The surface we want to cover is a greasy groove between helices, lined with leucine, phenylalanine and alanine. Arginines crowd one end, and a lysine sits near the other. It belongs to a Tetracyclin repressor-like C-terminal domain-containing protein from unclassified Corynebacterium. The binder is a 72-residue helical miniprotein.

Target sequence: MTSGFSADYSALDSAAPPTSTPALVMHYFKSKAGLFDAAVETLLTVPATIGRSTDLRDMLLTYFHNWEDPYTGPRLRAIVRAGIGSEFAAERLRDYFSANFLDAIKQTSILQERFSPEQIALFPVMGSMLLGVAITRYLMEYSATAEASTEELVDNLLPLAEALLCQAPDAPA

Starting binder: PPSAASSSAEADNVALFSDLLQVLIRELRKQNGEVTEEDMEMAKEMARELFEDLDMDVPEDVVEEVLRRLRQ

The predicted pose of the binder on its target:
Amino acid sequence: MTSGFSADYSALDSAAPPTSTPALVMHYFKSKAGLFDAAVETLLTVPATIGRSTDLRDMLLTYFHNWEDPYTGPRLRAIVRAGIGSEFAAERLRDYFSANFLDAIKQTSILQERFSPEQIALFPVMGSMLLGVAITRYLMEYSATAEASTEELVDNLLPLAEALLCQAPDAPA
Amino acid sequence: PPSAASSSAEADNVALFSDLLQVLIRELRKQNGEVTEEDMEMAKEMARELFEDLDMDVPEDVVEEVLRRLRQ
């Protein structure tokens, strides 16, 4: 039995024919960490979002529109709050972004056609910059970022994103 | 600001909690074809334990309402 759920198996023990239903779910998720990772993967569609973008400006617009979406926005805010306030969540999000974010981006064929591998390697840094803006805009509602239209904000950020990617050769502008 | 931020944060937490339960219930259905009340209760407890580690609160009456909606 995975110890993360140990105290609450009494319902399984007392109620039932021996179904392994919670044990099967725990086998697939392997722990609370696995459940969190599965939820984050389902909710964070960054690779698919980026892969459908036509250029860098559109990519930035789509990033912020995800925060504004009535479905994904609340979930992004909750996940980010958790990552800031909980060591458990921070560790899981760090591992998710370190291991899965870049690999998922590299497997998106449209991104590989538009950006060099060296530019794609900088996307986590760009994502970190954008997250800082998103936190002030959507979680803190800081007037400097929250009151601008999304297009205005993106137009101010675009030169910074371009400058970041210019560090790498073969930028498709 | 405690009350306005708490209300927005609480609604965000409810949305995430509902999704965690949907993930668990969908996997249980995939494996077993049906989800029993014991399975629902265990899924609730797994999601609650995770939320405790996330330092996130969802009121108990809201948890039960989410479960009711997921039963269809």

Every structure and every change in binding here is a model's prediction; nobody has measured any of it.

In the starting model, the binder's first helix runs from Asp12, which pairs with target Arg77 and Arg81, through Asp19, which pairs with Arg75, to Leu24 and Leu28 near target Phe29 and Val25. Its second helix brings Leu50 and Leu54 against target Phe36 and Phe88, while Asp53 pairs with Lys32. Each candidate below changes the incumbent, the best design so far.

## Candidate 1: positions 12, 28 and 49

Looked at Asp12 to Lys, Leu28 to Phe and Glu49 to Val today. Predicted call: reduces binding, by a large margin, so the incumbent stays. Asp12 had salt bridges to target Arg77 and Arg81, Leu28 touched Val25, and Glu49 lay against Phe5. The model can't place the new complex reliably, so there are no new contacts to read. Lysine among arginines probably brings repulsion, but the three swaps can't be separated.

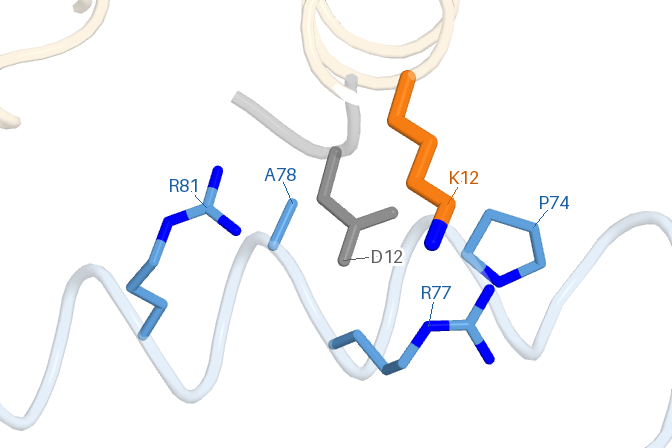
Asp12 to Lys near target Pro74, Arg77, Ala78 and Arg81, with the old side chain gray, the new one orange and the target's residues blue. In every panel, a dashed line is a polar contact in that particular model; the text counts only contacts that most of the models share.

## Candidate 2: positions 16, 28 and 49

Leu16 to Tyr, Leu28 to Tyr and Glu49 to Ala on the target: probable impairment, in the model's view, and the incumbent stays. Tyr16 keeps Leu16's contacts with target Ala78 and Ile79 and adds Ala39 and Arg75. Tyr28 still meets Val25, but Ala49 gives up Phe5 and only grazes Lys32. Elsewhere, binder Val23 loses Phe29. The small alanine may leave a gap, though no single swap can be blamed.

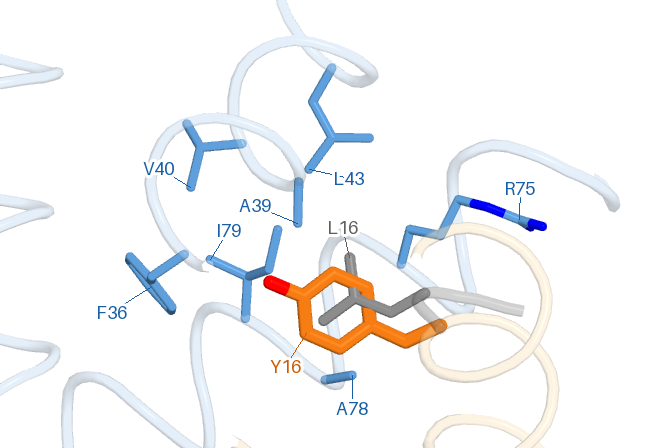
Leu16 to Tyr, with target Phe36, Ala39, Val40, Leu43, Arg75, Ala78 and Ile79.

## Candidate 3: position 56

Binding-wise, the Met56 to Leu variant is predicted to be improved, and it becomes the incumbent. This residue sits in the loop after the second helix. Methionine touched target Ala78; leucine touches Ala78 and Ala82, in a slightly shifted pose. A compact, branched side chain probably suits these small alanines, and here the swap stands alone.

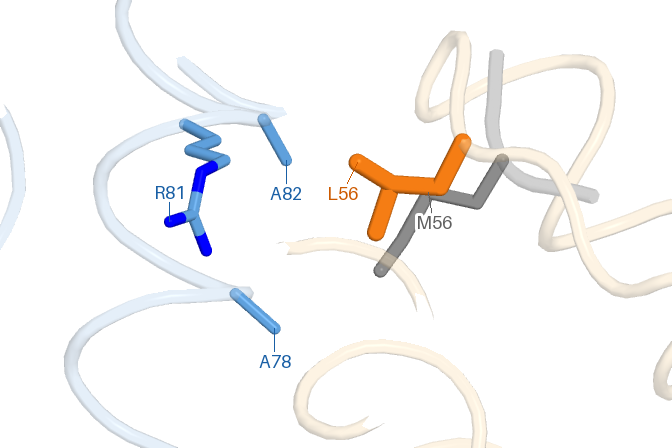
Met56 to Leu beside target Ala78, Arg81 and Ala82.

## Candidate 4: position 32

Taken on its own, Asn32 to Tyr appears to be binding-neutral in the prediction, so the incumbent stays. Asn32, at the end of the first helix, had no lasting contact with the target. Tyr32 reaches Leu24, and binder Asp39 picks up Thr21 as the pose shifts. The added contacts probably lie too far out to matter much.

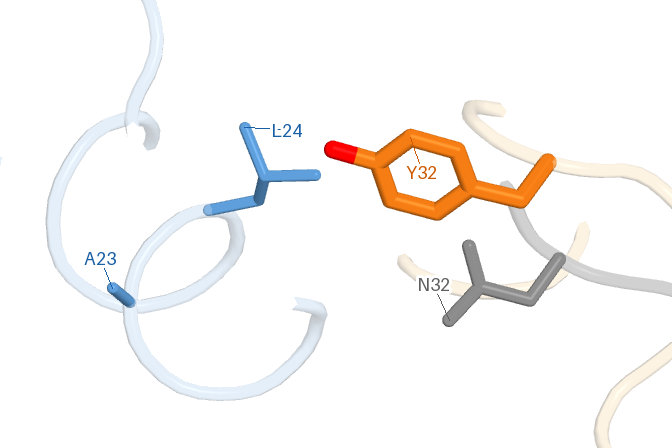
Asn32 to Tyr, shown with target Ala23 and Leu24.

## Candidate 5: positions 3, 31 and 53

Judged against the incumbent, Ser3 to Phe, Gln31 to Ala and Asp53 to Glu together confer no predicted change in binding to the target. The incumbent stays. Phe3 finds target Tyr138, where Ser3 found nothing, and position 31 is idle before and after. Glu53 keeps everything Asp53 had: the salt bridge to Lys32, the hydrogen bond from its own backbone to Ser86, and contact with Phe88. Both residues are acidic, which plausibly explains why that corner holds.

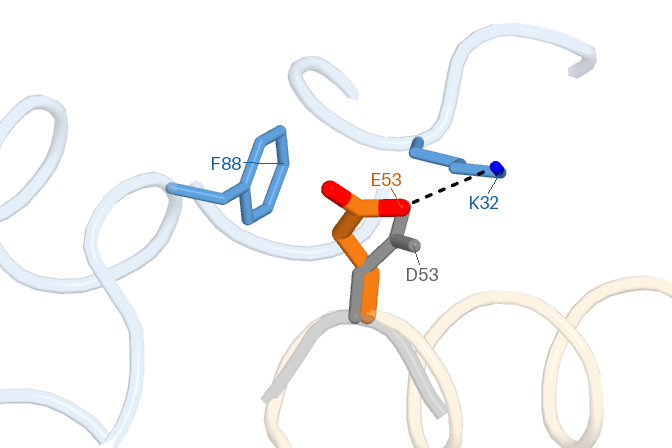
Asp53 to Glu, with target Lys32 and Phe88.

## Candidate 6: positions 4 and 24

Looked at Ala4 to Lys and Leu24 to Met today. Predicted call: does nothing to binding, and the incumbent stays. Position 4 is away from the target either way. Leu24 met target Leu35; Met24 meets Leu35, Val25 and Phe29. Meanwhile binder Leu20 loses Ala39, which may offset the gain.

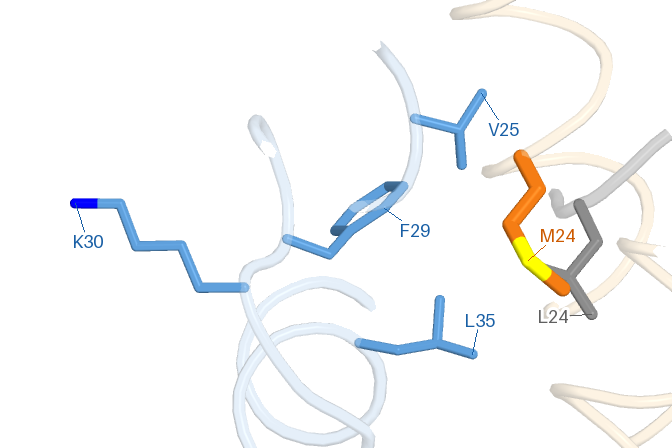
Leu24 to Met among target Val25, Phe29, Lys30 and Leu35.

## Candidate 7: position 1

Pro1 to Ser on the target: probable wash, says the model, and the incumbent stays. Proline at the binder's loose front end makes no lasting contact, and neither does serine. The pose moves a little, but no contact is reported gained or lost. A residue that doesn't touch the target probably has little direct say in binding.

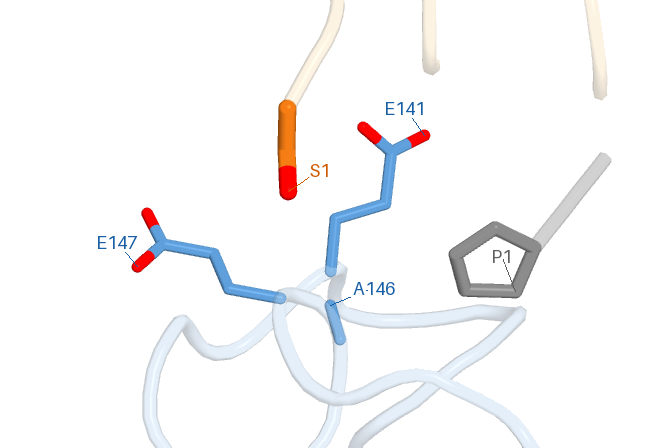
Pro1 to Ser, with the old binder laid onto the new pose and target Glu141, Ala146 and Glu147 drawn.

## Candidate 8: positions 31 and 46

Binding-wise, the Gln31 to Met, Met46 to Tyr variant is predicted to be unchanged, so the incumbent stays. Met31 gains target Leu24 and Tyr28. Met46, on the second helix, had touched Phe5; Tyr46 instead reaches Val25, Met26, Lys32 and Leu35, and its side chain hydrogen-bonds to the backbone of Ser31. That is a much fuller set of contacts for no predicted gain, and the contacts don't explain why.

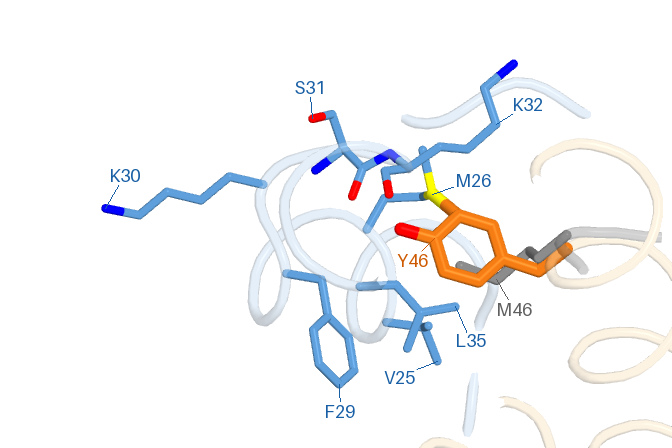
Met46 to Tyr, with target Val25, Met26, Phe29, Lys30, Ser31, Lys32 and Leu35.

## Candidate 9: positions 12 and 54

Taken together, Asp12 to Ser and Leu54 to Met appear to disfavor binding, again as a prediction, and the incumbent stays. Asp12 had salt bridges to target Arg77 and Arg81; Ser12 keeps only a hydrogen bond to Arg81 and contact with Pro74. Met54 still touches Phe36, Ala82 and Phe88 but loses Ala89. Binder Asn13 gains a hydrogen bond to Arg81. Losing a negative charge beside arginines is a likely cost, though Met54 may share the blame.

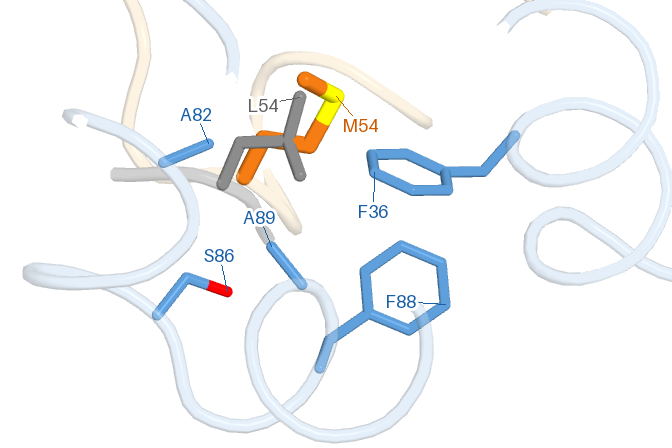
Leu54 to Met, with target Phe36, Ala82, Ser86, Phe88 and Ala89.

## Candidate 10: position 50

Judged against the incumbent, Leu50 to Glu confers diminished predicted binding to the target, and the drop is large. The incumbent stays. Leu50 sat in the greasy pocket of target Leu35, Phe36 and Phe88. Glu50 keeps only Phe36, and its new salt bridge to Arg92 doesn't rescue it. Binder Asp53 also loses its backbone hydrogen bond to Ser86. Burying a charge among greasy side chains is probably the expense, and this swap is the only one made.

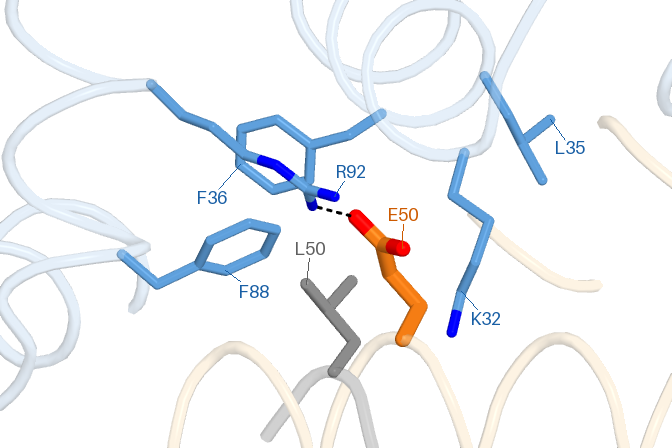
Leu50 to Glu, with target Lys32, Leu35, Phe36, Phe88 and Arg92.

## Candidate 11: positions 42, 49 and 53

Looked at Met42 to Leu, Glu49 to Asp and Asp53 to Met today. Predicted call: reduces binding, by a large margin, and the incumbent stays. Leu42 gains target Phe5 and Pro22, while the shorter Asp49 loses Phe5 and just brushes Lys32. Met53 still lies against Lys32 and Phe88, and its backbone still bonds to Ser86, but the salt bridge to Lys32 is gone. That lost charge pair is a reasonable suspect, not a proven one.

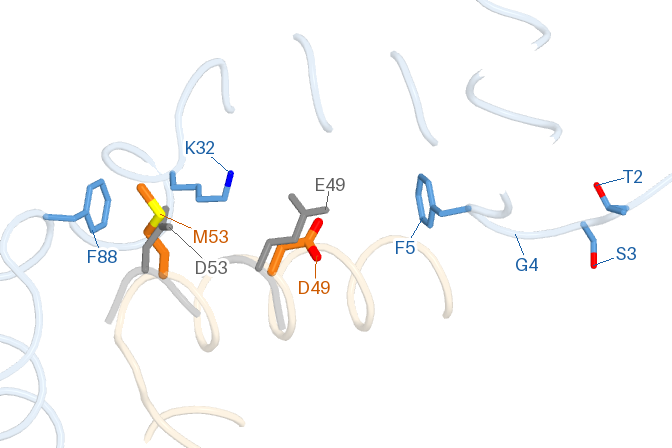
Asp53 to Met and Glu49 to Asp, with target Thr2, Ser3, Gly4, Phe5, Lys32 and Phe88.

## Candidate 12: positions 6 and 49

Ser6 to Asp and Glu49 to Tyr on the target: probable wash by the model's reckoning, and the incumbent stays. Position 6 doesn't touch the target before or after. Glu49 met Phe5; Tyr49 spreads over Thr21, Pro22, Val25 and Lys32, with a hydrogen bond to Lys32. Binder Leu20 lets go of Ala39, which may cancel some of the benefit.

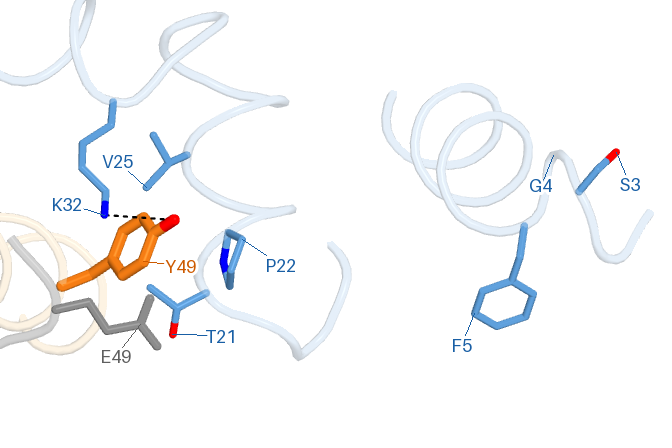
Glu49 to Tyr, with target Ser3, Gly4, Phe5, Thr21, Pro22, Val25 and Lys32.

## Candidate 13: positions 16, 23 and 55

Binding-wise, the Leu16 to Phe, Val23 to Ile, Asp55 to Asn variant is predicted to be improved, and it becomes the incumbent. Leu16 touched target Ala78 and Ile79; Phe16 adds Phe36 and Ala39. Val23 only grazed Ala38, whereas Ile23 settles against Leu35 and Ala39. Asn55's side chain gains a hydrogen bond to the backbone of Gly85. Larger greasy side chains probably fill the groove better, but the three swaps share the credit.

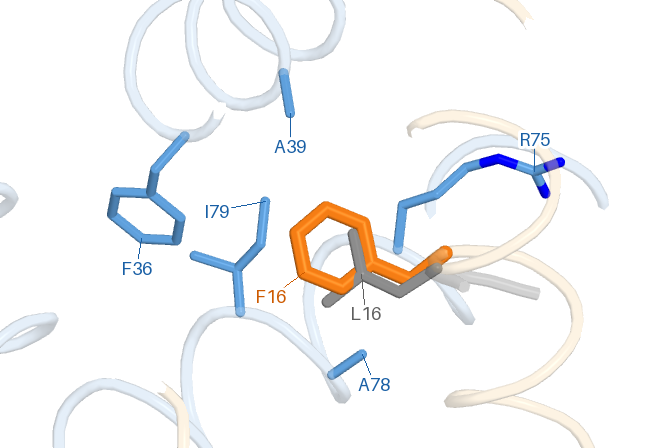
Leu16 to Phe, with target Phe36, Ala39, Arg75, Ala78 and Ile79.

## Candidate 14: positions 32, 36 and 46

Taken together, Asn32 to Tyr, Thr36 to Ser and Met46 to Gln appear to be binding-neutral in the prediction, so the incumbent stays. Tyr32 touches target Leu24 again, and position 36 touches nothing either way. Met46 had Val25, Met26, Lys32 and Leu35; Gln46 keeps only the first two. Binder Gln31 gains a hydrogen bond to Tyr28, which may partly compensate.

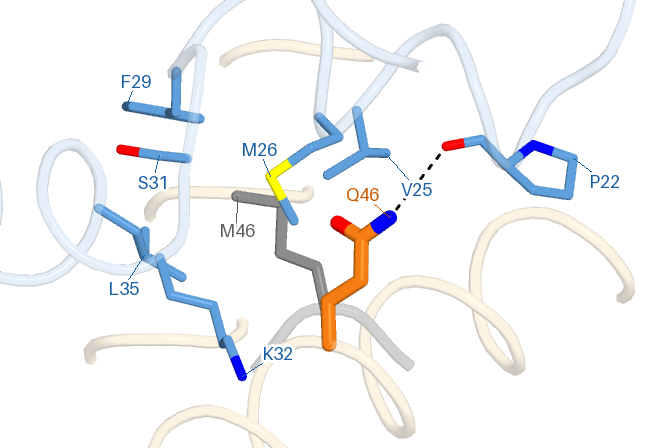
Met46 to Gln, with target Pro22, Val25, Met26, Phe29, Ser31, Lys32 and Leu35.

## Candidate 15: position 23

Judged against the incumbent, Ile23 to Leu confers no predicted change in binding to the target, and the incumbent stays. Ile23 touched target Leu35 and Ala39. Leu23 keeps Ala39 and trades Leu35 for Phe29 and Ala38. The two side chains are equally greasy and equal in size, so an even trade is plausible.

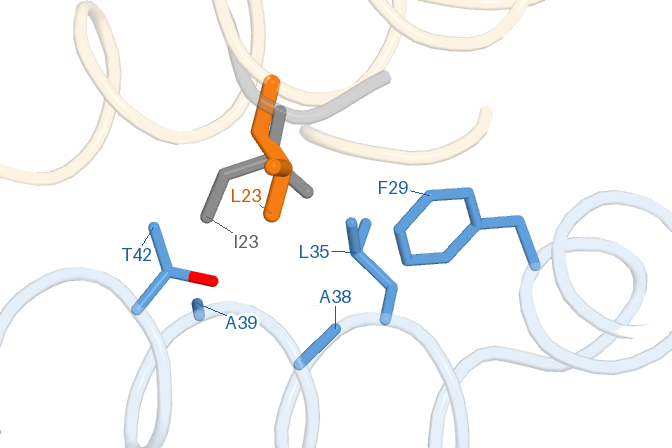
Ile23 to Leu, with target Phe29, Leu35, Ala38, Ala39 and Thr42.

## Candidate 16: positions 20, 50 and 54

Looked at Leu20 to Phe, Leu50 to His and Leu54 to Asn today. Predicted call: reduces binding, by a large margin, and the incumbent stays. Leu20 touched target Leu35, Leu50 sat among Lys32, Leu35, Phe36 and Phe88, and Leu54 met Phe36, Ala82, Phe88 and Ala89. The model no longer settles on a dependable complex, so the new contacts are unknown. Two polar side chains in a greasy groove are a likely problem, but the shares can't be divided.

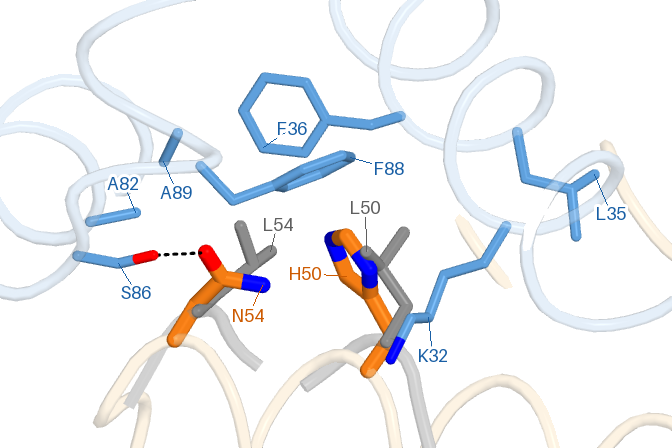
Leu54 to Asn and Leu50 to His, with target Lys32, Leu35, Phe36, Ala82, Ser86, Phe88 and Ala89.

## Candidate 17: positions 19 and 53

Asp19 to Thr and Asp53 to Glu on the target: probable improvement, as modelled, and this becomes the incumbent. Thr19 swaps Asp19's salt bridge with target Arg75 for a hydrogen bond to the same residue. Binder Ala15 now touches Arg75 too, and bonds to it through its backbone. Glu53 repeats Asp53's contacts with Lys32, Ser86 and Phe88. The contacts don't clearly explain why giving up a salt bridge should help, and the two swaps aren't separated.

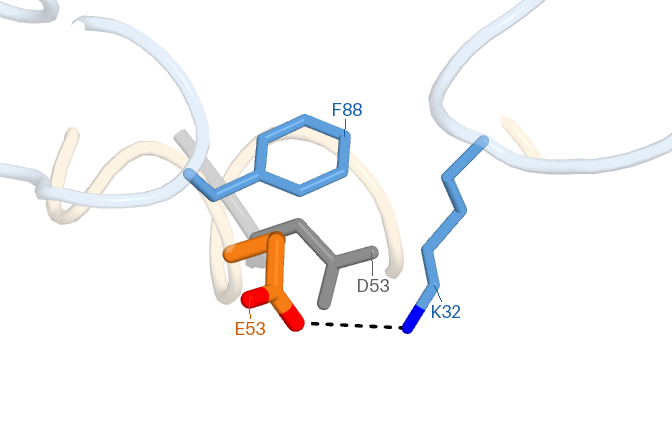
Asp53 to Glu in this background, with target Lys32 and Phe88.

## Where the binder ends up

That last incumbent is the overall best, predicted to bind far better than the start. It carries Phe16, Thr19, Ile23, Glu53, Asn55 and Leu56.

Final binder: PPSAASSSAEADNVAFFSTLLQILIRELRKQNGEVTEEDMEMAKEMARELFEELNLDVPEDVVEEVLRRLRQ

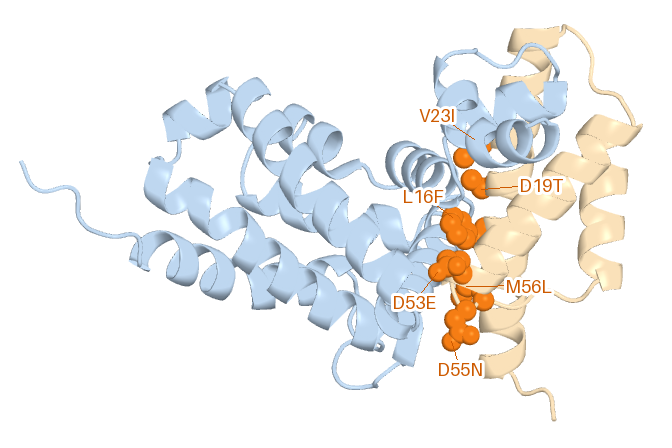
The whole final complex, target pale blue and binder pale orange, with the side chains that differ from the start as orange spheres.

## What this target wants

The predictions favor a greasy core with polar contacts at its edges. Position 50 is the clearest case: keep leucine against target Leu35, Phe36 and Phe88, because glutamate alone costs a great deal. Leucine at 54 and 20 looks sensible too, though their replacements were only tried in company.

At 16, phenylalanine comes with a gain and tyrosine with a loss, both in mixed sets, so a large side chain without a polar group is the cautious choice. At 23, isoleucine and leucine look interchangeable. At 56, leucine over target Ala78 and Ala82 is favored on its own evidence.

Around the edges, match charge. An acid at 12 suits Arg77 and Arg81, and an acid at 53 suits Lys32; the sets that removed either one do worse, though never in isolation. Threonine at 19 facing Arg75 belongs to an improved pair, so a salt bridge isn't always the better bargain.

Positions 1, 32 and 46 tolerate change, and extra contacts at 32 or 46 bring no predicted gain. Position 49 is less settled: tyrosine appears in a neutral pair, while valine, alanine and aspartate all appear in losing sets. Above all, avoid putting charged or polar groups into the groove, and avoid lysine facing the arginines.